# Engineering a nanobody against a Natronoarchaeaceae thioredoxin

The target is a thiol-disulfide isomerase or thioredoxin from Natronoarchaeaceae.

Target sequence: MTVTLKDFYADWCGPCKTQDPILEEIEEEWEDRFDLEKVNVDEQQDIANEYQVRSLPTLIVENEDGIVERFVGVTQREDIEDALESAGA

Starting nanobody, numbered sequentially along the chain: QVQLVESGGGLVQAGGSLRLSCAASESTFSNYAIGWFRQAPGPEREFVATIRGGDGTTYYRNSVKGRFTISRDNAKNTVYLQMNNMKPEDTAVYYCAADRDGIALLPLGYDYWGQGTQVTVSS

Predicted structure:
């Protein structure tokens, strides 16, 4: 399974900056077990609309079968890791 | 149902100021997140500023930070956008929008929209 974590953010979003170091730690420790895709909603509004993103930060864990988990707001490492495992990472 | 009425748009010279108002018909307005969006020619509405319900946390598009100020007068059920040091690139139709859950930041999160007010900044 190809597992992707989409991180929807904006440069003006303070809580998004709180989320960043959490994602960096996971990416470093999990290595190539999943792909991290950062989506700047001001530059890629069509993708944010496609995933029905309404607030920030929003994390979406998905695999080839579709969306596995959606988190709105700053999300702790444990919850993100559980979703990545559920998606097959 | 929430009815939103924008006012305060118009023509202003570069460097000038305008204040937009967004008046709501509903007394629970203080719990709503109120956002200002703008649309220049083209299909997309651009985020300008939001004030959350409850704690009143504000967010600003970086290009307007320091020039624009969003504020709320709950006694009047009105949100204001004070626009200072205006530039030609601020020219757009400005919309206010409301989210009664108090948390929206992006257009799809807002259920109620005003009709828009034109702001034109001449050089």
């Amino acid at each position: 399974m190809t597992v992707t974590l989409k991180d929807f953010y904006a440069d003006w979003c303070g809580p998004c900056k709180t989320q960043d170091p959490i994602l960096e730690e996971i990416e470093e420790e999990w290595e190539d077990r999943f792909d991290l895709e950062k989506v700047n909603v001001d530059e890629q509004q069509d993708i944010a609309n496609e995933y029905q993103v309404r607030s920030l930060p929003t994390l979406i864990v998905e695999n080839e079968d579709g969306i596995v988990e959606r988190f709105v707001g700053v999300t702790q490492r444990e919850d993100i890791e559980d979703a990545l495992e559920s998606a097959g990472a | 149902q929430v009815q939103l009425v924008e006012s305060g748009g118009g023509l202003v010279q570069a460097g000038g100021s305008l204040r937009l108002s967004c008046a709501a018909s509903e007394s629970t307005f203080s719990n709503y997140a109120i956002g200002w969006f703008r649309q220049a020619p083209g299909p997309e509405r651009e985020f300008v500023a939001t004030i959350r319900g409850g704690d009143g946390t504000t967010y600003y598009r970086n290009s307007v930070k320091g020039r624009f100020t969003i504020s709320r007068d709950n006694a009047k059920n009105t949100v204001y956008l004070q626009m200072n040091n205006m530039k030609p690139e601020d020219t757009a139709v400005y919309y206010c929008a409301a989210d009664r859950d108090g948390i929206a930041l992006l257009p799809l999160g807002y259920d109620y929209w005003g009709q828009g007010t034109q702001v034109t900044v001449s050089s």

All structures and binding effects described here are computational predictions, with no experimental measurement behind them.

## 1. L106G

The swap L106G, in the nanobody's CDR3, is predicted to diminish binding greatly. Leu106 rests against the target's Trp12, Val41, Val53, Arg54 and Leu56, and its backbone hydrogen bonds with that of Arg54. With glycine, the complex cannot be modelled reliably. Removing the side chain probably leaves this largely hydrophobic patch uncovered and loosens the loop. The starting design remains the parent sequence.

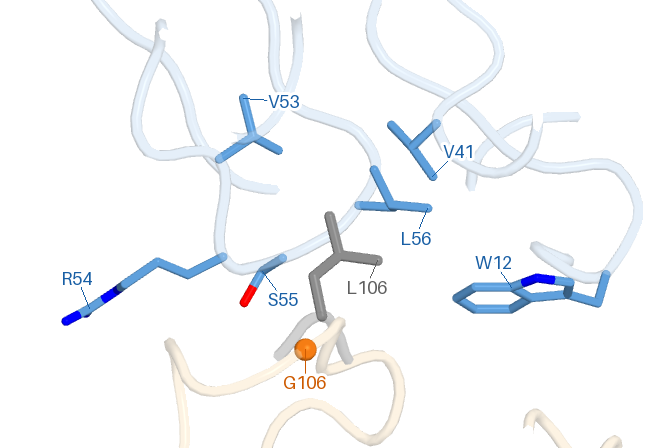
L106G beside target Trp12, Val41, Val53, Arg54 and Leu56, with the old side chain in gray, the new residue in orange and target residues in blue. In every panel, a dashed line is a polar contact in that particular model; the description keeps to bonds found in a majority of the models.

## 2. A104L

A104L, also in CDR3, is predicted to be tolerated, with little net change. Ala104 only grazes the target's Arg54 and Ser55, whereas leucine reaches Trp12, Cys13 and Pro15 and forms a backbone hydrogen bond with Leu56. However, the nanobody's Ile103 loses its hydrogen bond to Ser55, and its Leu105 loses both Trp12 and the backbone bond with Arg54. Gains and losses appear to cancel, and the parent sequence is retained.

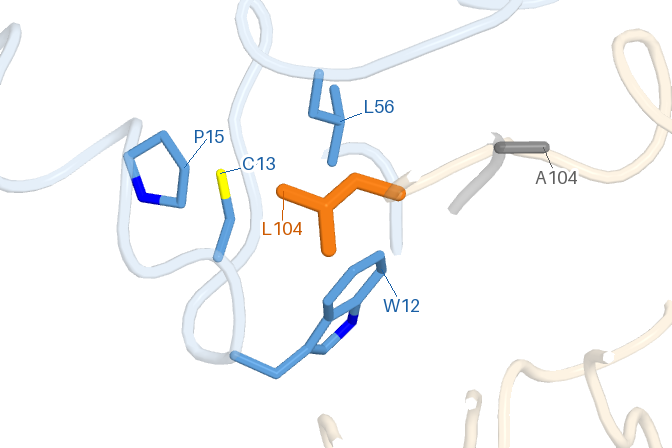
A104L near target Trp12, Cys13, Pro15 and Leu56, with the old nanobody laid onto the new pose.

## 3. Y59F, A104K, L106V

With Y59F in CDR2 and A104K and L106V in CDR3, predicted affinity falls sharply. No dependable binding arrangement emerges. Valine may be too short to replace Leu106, and lysine brings positive charge near the target's Arg54. Neither effect can be separated from the change at Tyr59, which lies against the target's Trp12 and Pro15. The variant is dropped.

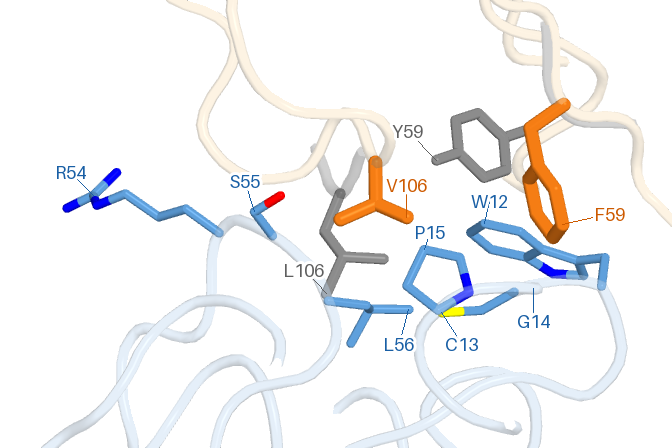
L106V and Y59F near target Trp12, Pro15, Arg54 and Leu56, with the variant laid onto the earlier pose.

## 4. L106H

L106H is computed to be highly unfavorable, so the parent sequence stands. The model can no longer place the nanobody with confidence. Histidine has bulk, but its flat, polar ring is probably a poor match for the target's Val41, Val53 and Leu56. Together with glycine, it suggests that this site needs both volume and nonpolar character.

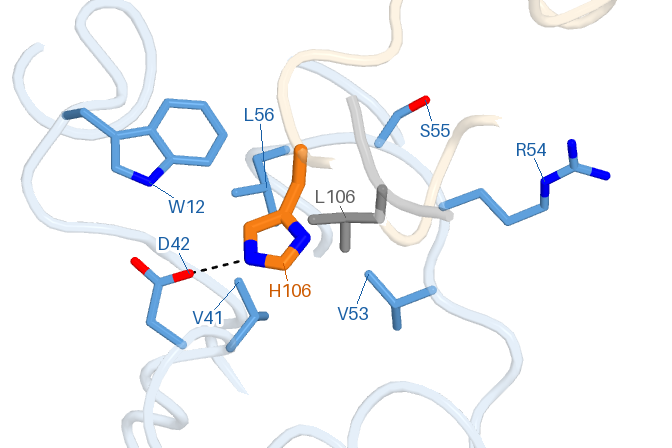
L106H beside target Trp12, Val41, Val53, Arg54 and Leu56.

## 5. Y59F

On its own, Y59F is predicted to boost binding. Phe59 meets the same target residues as tyrosine, Trp12 and Pro15, so no new contact explains the gain. The swap removes only a hydroxyl group, and a wholly nonpolar ring may sit more comfortably against tryptophan and proline. This variant becomes the parent sequence.

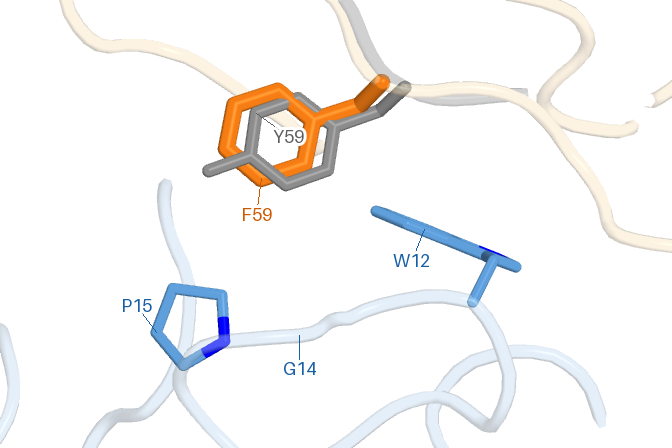
Y59F next to target Trp12, Gly14 and Pro15.

## 6. L105Y, L108G

The CDR3 pair L105Y and L108G is expected to hurt badly. In the parent sequence, Leu105 touches the target's Trp12 and Leu56 and shares a backbone hydrogen bond with Arg54, while Leu108 touches Asn49 in a target helix. The variant has no trustworthy bound structure. Crowding by tyrosine or added flexibility from glycine could be responsible, and neither swap is kept.

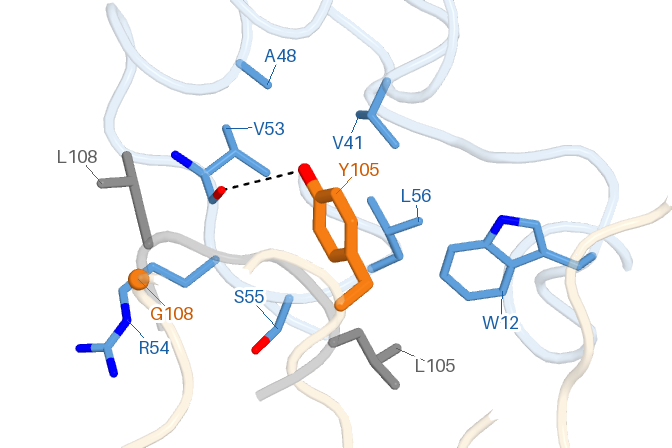
L105Y and L108G near target Trp12, Val53, Arg54 and Leu56.

## 7. L105S, L106D

Combining L105S with L106D is predicted to be severely damaging. Both leucines cover nonpolar target residues, including Leu56, and their small, polar replacements leave the binding mode uncertain. Although aspartate might seem a good partner for the target's Arg54, it would probably pay heavily for shedding water beside Val41 and Val53. The parent sequence is unchanged.

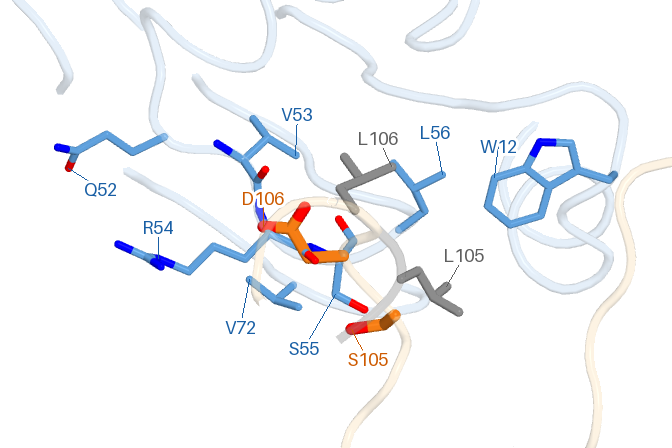
L106D and L105S near target Trp12, Val53, Arg54 and Leu56, with the variant laid onto the earlier pose.

## 8. L108V, Y110F

Predicted affinity rises with the CDR3 swaps L108V and Y110F. Leu108 touches the target's Asn49, whereas the shorter Val108 lies against Gln52 and Arg54. Position 110 has no lasting target contact with either ring. Elsewhere in CDR3, Asp99 and Asp101 now form salt bridges with the target's Arg54. A small adjustment of the loop may bring these acids into reach, though neither swap can be credited alone. Both enter the parent sequence.

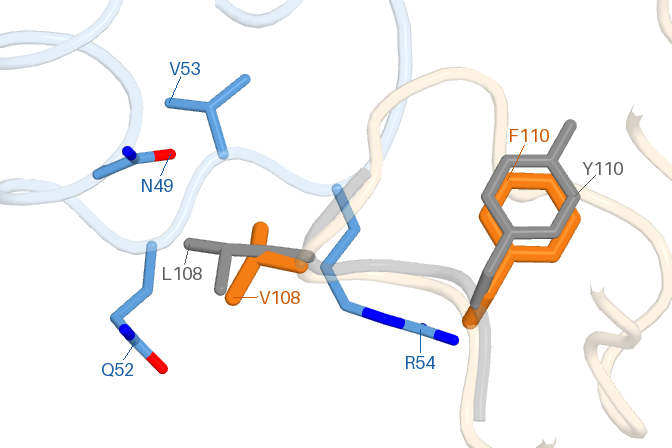
L108V and Y110F with target Asn49, Gln52, Val53 and Arg54.

## 9. R52L, I103W

R52L in CDR2 and I103W in CDR3 are together predicted to be advantageous. Ile103 contributes a backbone hydrogen bond to the target's Ser55. Tryptophan preserves it and also rests against Arg54, Ser55 and the strand residue Val72, a surface that its broad ring is well shaped to cover. Nanobody position 52 makes no persistent contact before or after. The added packing is the more visible explanation, but an indirect effect of R52L remains possible. Both are carried forward.

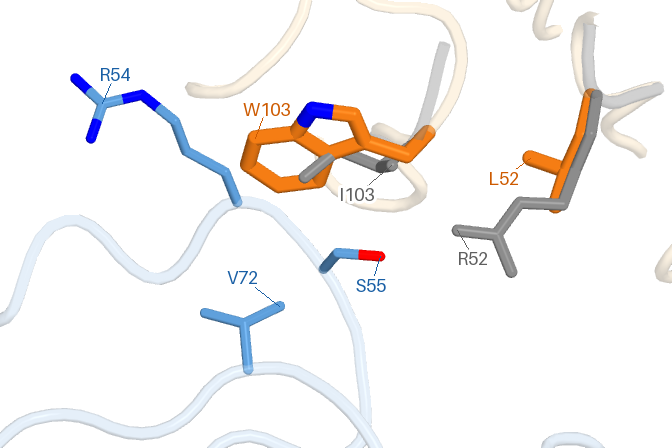
I103W and R52L with target Arg54, Ser55 and Val72.

## 10. A104I, L106T

The variant carrying A104I and L106T is computed to be strongly unfavorable and is set aside. Its position on the target is unresolved. Threonine is shorter and more polar than Leu106, so it plausibly covers the target's Val41, Val53 and Leu56 poorly. The branched isoleucine replacing Ala104 could also strain the loop.

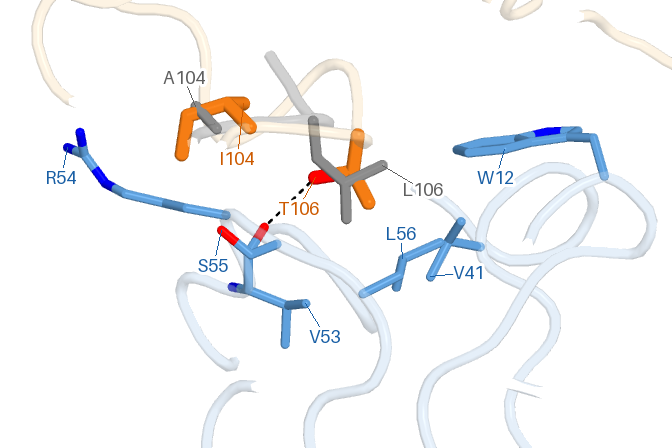
L106T and A104I near target Val41, Val53, Arg54, Ser55 and Leu56.

## 11. F29I, N31G, D55G

F29I and N31G in CDR1, joined by D55G in CDR2, are expected to help. None of these nanobody positions holds a consistent contact with the target, before or after, so the contacts do not explain the result. The swaps may alter how the loops support CDR3. All three join the parent sequence.

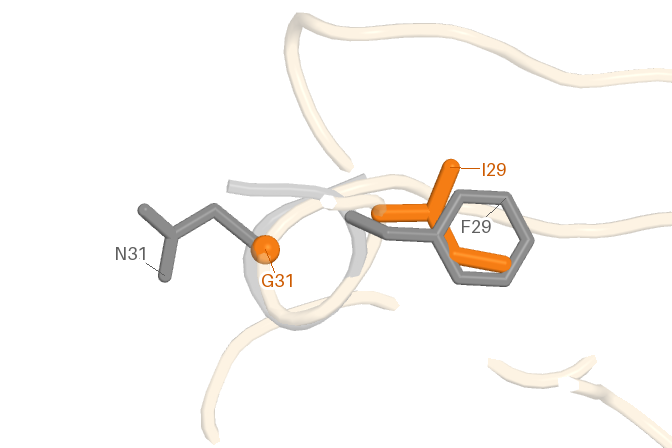
F29I and N31G, with no target residue close enough to be drawn.

## 12. A104N, L105H

Introducing A104N and L105H is predicted to diminish binding drastically. The bound arrangement becomes unreliable. Histidine puts a polar ring where Leu105 meets the target's Trp12 and Leu56, which may disturb both the packing and the backbone bond with Arg54. Asparagine's share of the loss is unknown, and the variant is discarded.

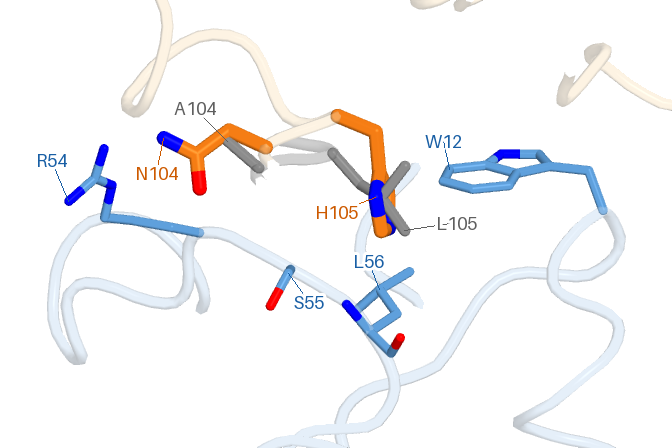
L105H and A104N near target Trp12, Arg54, Ser55 and Leu56.

## 13. A104H

With A104H alone, predicted affinity falls. Histidine leans on the target's Arg54, which alanine only brushes. At the same time, the nanobody's Asp99 and Asp101 lose their salt bridges to that arginine, and Trp103 loses its packing against it. As with leucine earlier, a larger residue here seems to gain contacts at its neighbors' expense, this time with a net loss. Ala104 stays.

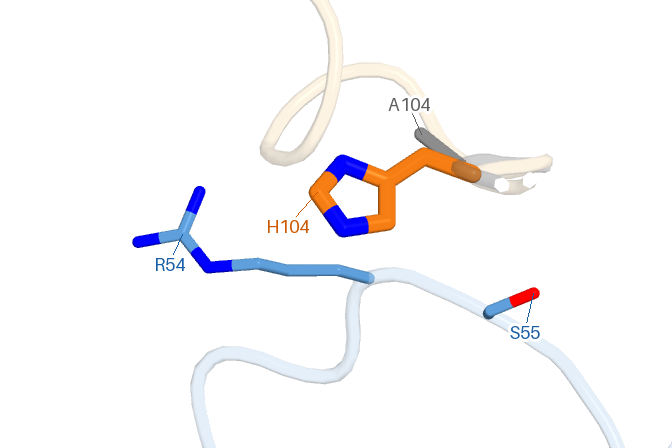
A104H beside target Arg54 and Ser55.

## 14. F59Y, W103I, L105F

F59Y, W103I and L105F are jointly predicted to be very damaging. No convincing complex is obtained. The first two swaps restore starting residues, returning a hydroxyl near the target's Trp12 and Pro15 and removing the ring that covers Arg54 and Ser55. Since the starting design accommodates both residues, suspicion falls on Phe105, which may fit poorly against Trp12 and Leu56, but it is not tested alone. The parent sequence is kept.

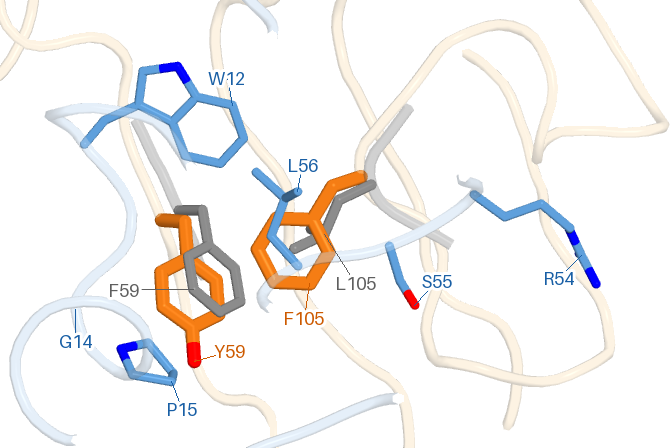
L105F and F59Y near target Trp12, Pro15, Arg54 and Leu56.

## 15. F59M, D101R, L106I

Predicted affinity falls steeply for F59M, D101R and L106I. Met59 still touches the target's Trp12 and Pro15, and Ile106 keeps leucine's contacts while adding Ser55. Arg101, however, replaces a salt bridge with a positive charge close to the target's Arg54. The nanobody's Asp99 also loses its salt bridge, and its framework residue Asn62 leaves Trp12. Repulsion is a likely contributor, although the other swaps may share the cost. None is adopted.

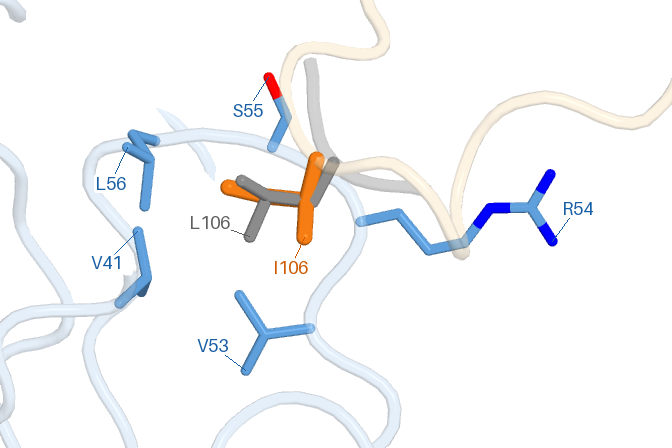
L106I against target Val41, Val53, Arg54, Ser55 and Leu56.

## 16. F59T, L105F

F59T with L105F is expected to hurt considerably, and the parent sequence stands. The model settles on no clear binding mode. Both positions border the target's Trp12: threonine offers much less nonpolar surface than Phe59, while phenylalanine is broader and more rigid than Leu105. Either change could unsettle the packing around that tryptophan.

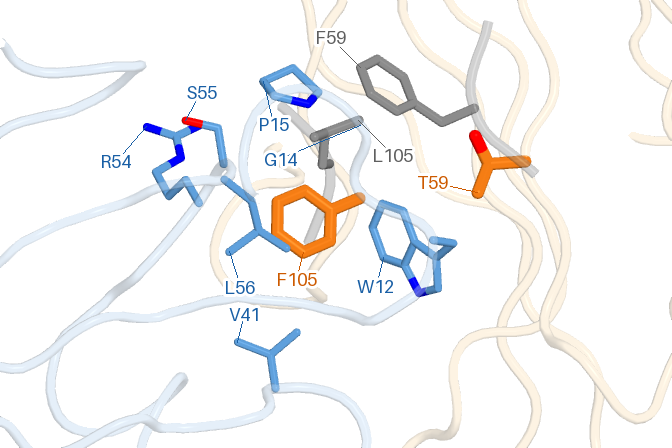
L105F and F59T near target Trp12, Pro15, Arg54 and Leu56.

## 17. L105Y, L106I, G109L

The CDR3 combination L105Y, L106I and G109L is computed to be deeply unfavorable. In the parent sequence, each of these positions hydrogen bonds to the target's Arg54 through its backbone, but the variant cannot be placed reliably. Reshaping the two leucines and giving Gly109 a side chain may prevent the loop from presenting those bonds. The swaps are not retained.

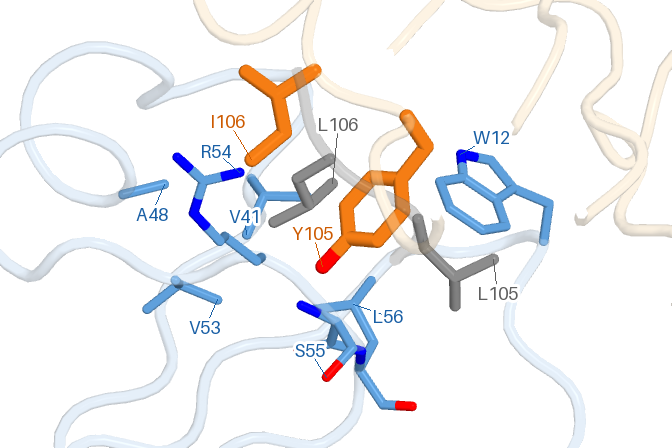
L105Y and L106I near target Trp12, Val41, Val53, Arg54 and Leu56.

## 18. F59Y, L106I

Pairing F59Y with L106I is predicted to diminish binding substantially. Tyr59 keeps the target's Trp12 but loses Pro15. Ile106 retains leucine's contacts and adds Ser55, yet the neighboring Leu105 loses touch with the target's Leu56. Isoleucine branches closer to the backbone and may shift the loop, though this variant also undoes the favorable Y59F swap. The parent sequence is retained.

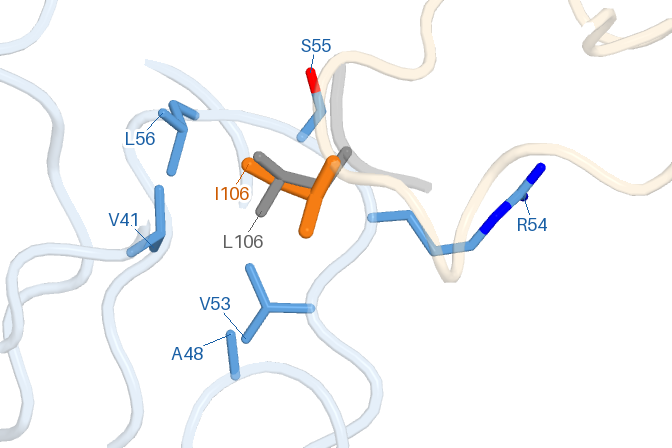
L106I beside target Val41, Val53, Arg54, Ser55 and Leu56.

## 19. F59L, L105A, V108W

Together, F59L, L105A and V108W are predicted to be highly damaging. The modelled complex is too uncertain to interpret. Leu59 and Ala105 both offer less surface to the target's Trp12, while tryptophan may crowd the spot where Val108 meets Gln52, Val53 and Arg54. The individual effects cannot be separated, and the variant is dropped.

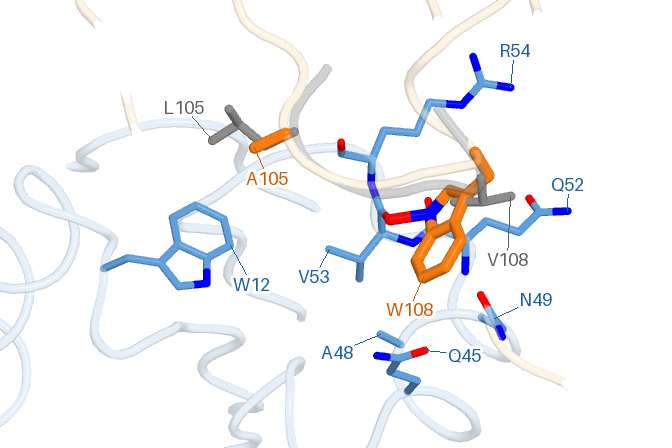
V108W and L105A near target Trp12, Asn49, Gln52, Val53 and Arg54.

## The resulting design

The best design is variant 11, which carries F29I, N31G, R52L, D55G, Y59F, I103W, L108V and Y110F. It is predicted to bind far better than the starting nanobody, and its interface is modelled with confidence.

Final sequence: QVQLVESGGGLVQAGGSLRLSCAASESTISGYAIGWFRQAPGPEREFVATILGGGGTTFYRNSVKGRFTISRDNAKNTVYLQMNNMKPEDTAVYYCAADRDGWALLPVGFDYWGQGTQVTVSS

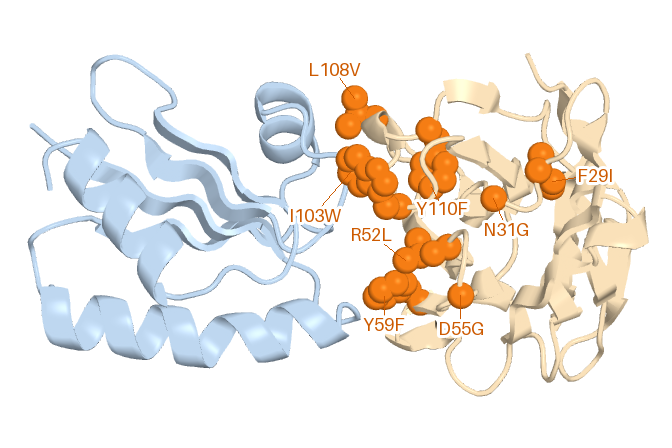
The whole final complex, with the target in pale blue, the nanobody in pale orange and side chains that differ from the start as orange spheres.

## What this target wants from a binder

The predictions favor a CDR3 that lies along the target loop from Gln52 to Leu56, with leucines at nanobody positions 105 and 106. These cover a hydrophobic surface formed by the target's Trp12, Val41, Val53 and Leu56 and pair with the backbone of Arg54. Every variant that alters either leucine is computed to be far worse, although only position 106 is changed in isolation.

Around the target's Arg54, the favored design supplies salt bridges from Asp99 and Asp101, a broad ring from Trp103, a compact nonpolar side chain from Val108 and a backbone hydrogen bond from Gly109. Alanine suffices at nanobody position 104, where leucine brings no net gain and histidine is predicted to hurt.

Against the target's Trp12 and Pro15, the predictions favor phenylalanine over tyrosine at nanobody position 59. The framework completes the interface, with Phe47 and Asn62 on the target's Trp12 and Glu44 on its Gln45.

The changes to avoid, on these predictions, are shrinking or reshaping the central leucines, making them polar, bringing positive charge near the target's Arg54, and adding bulk that displaces the contacts already surrounding it.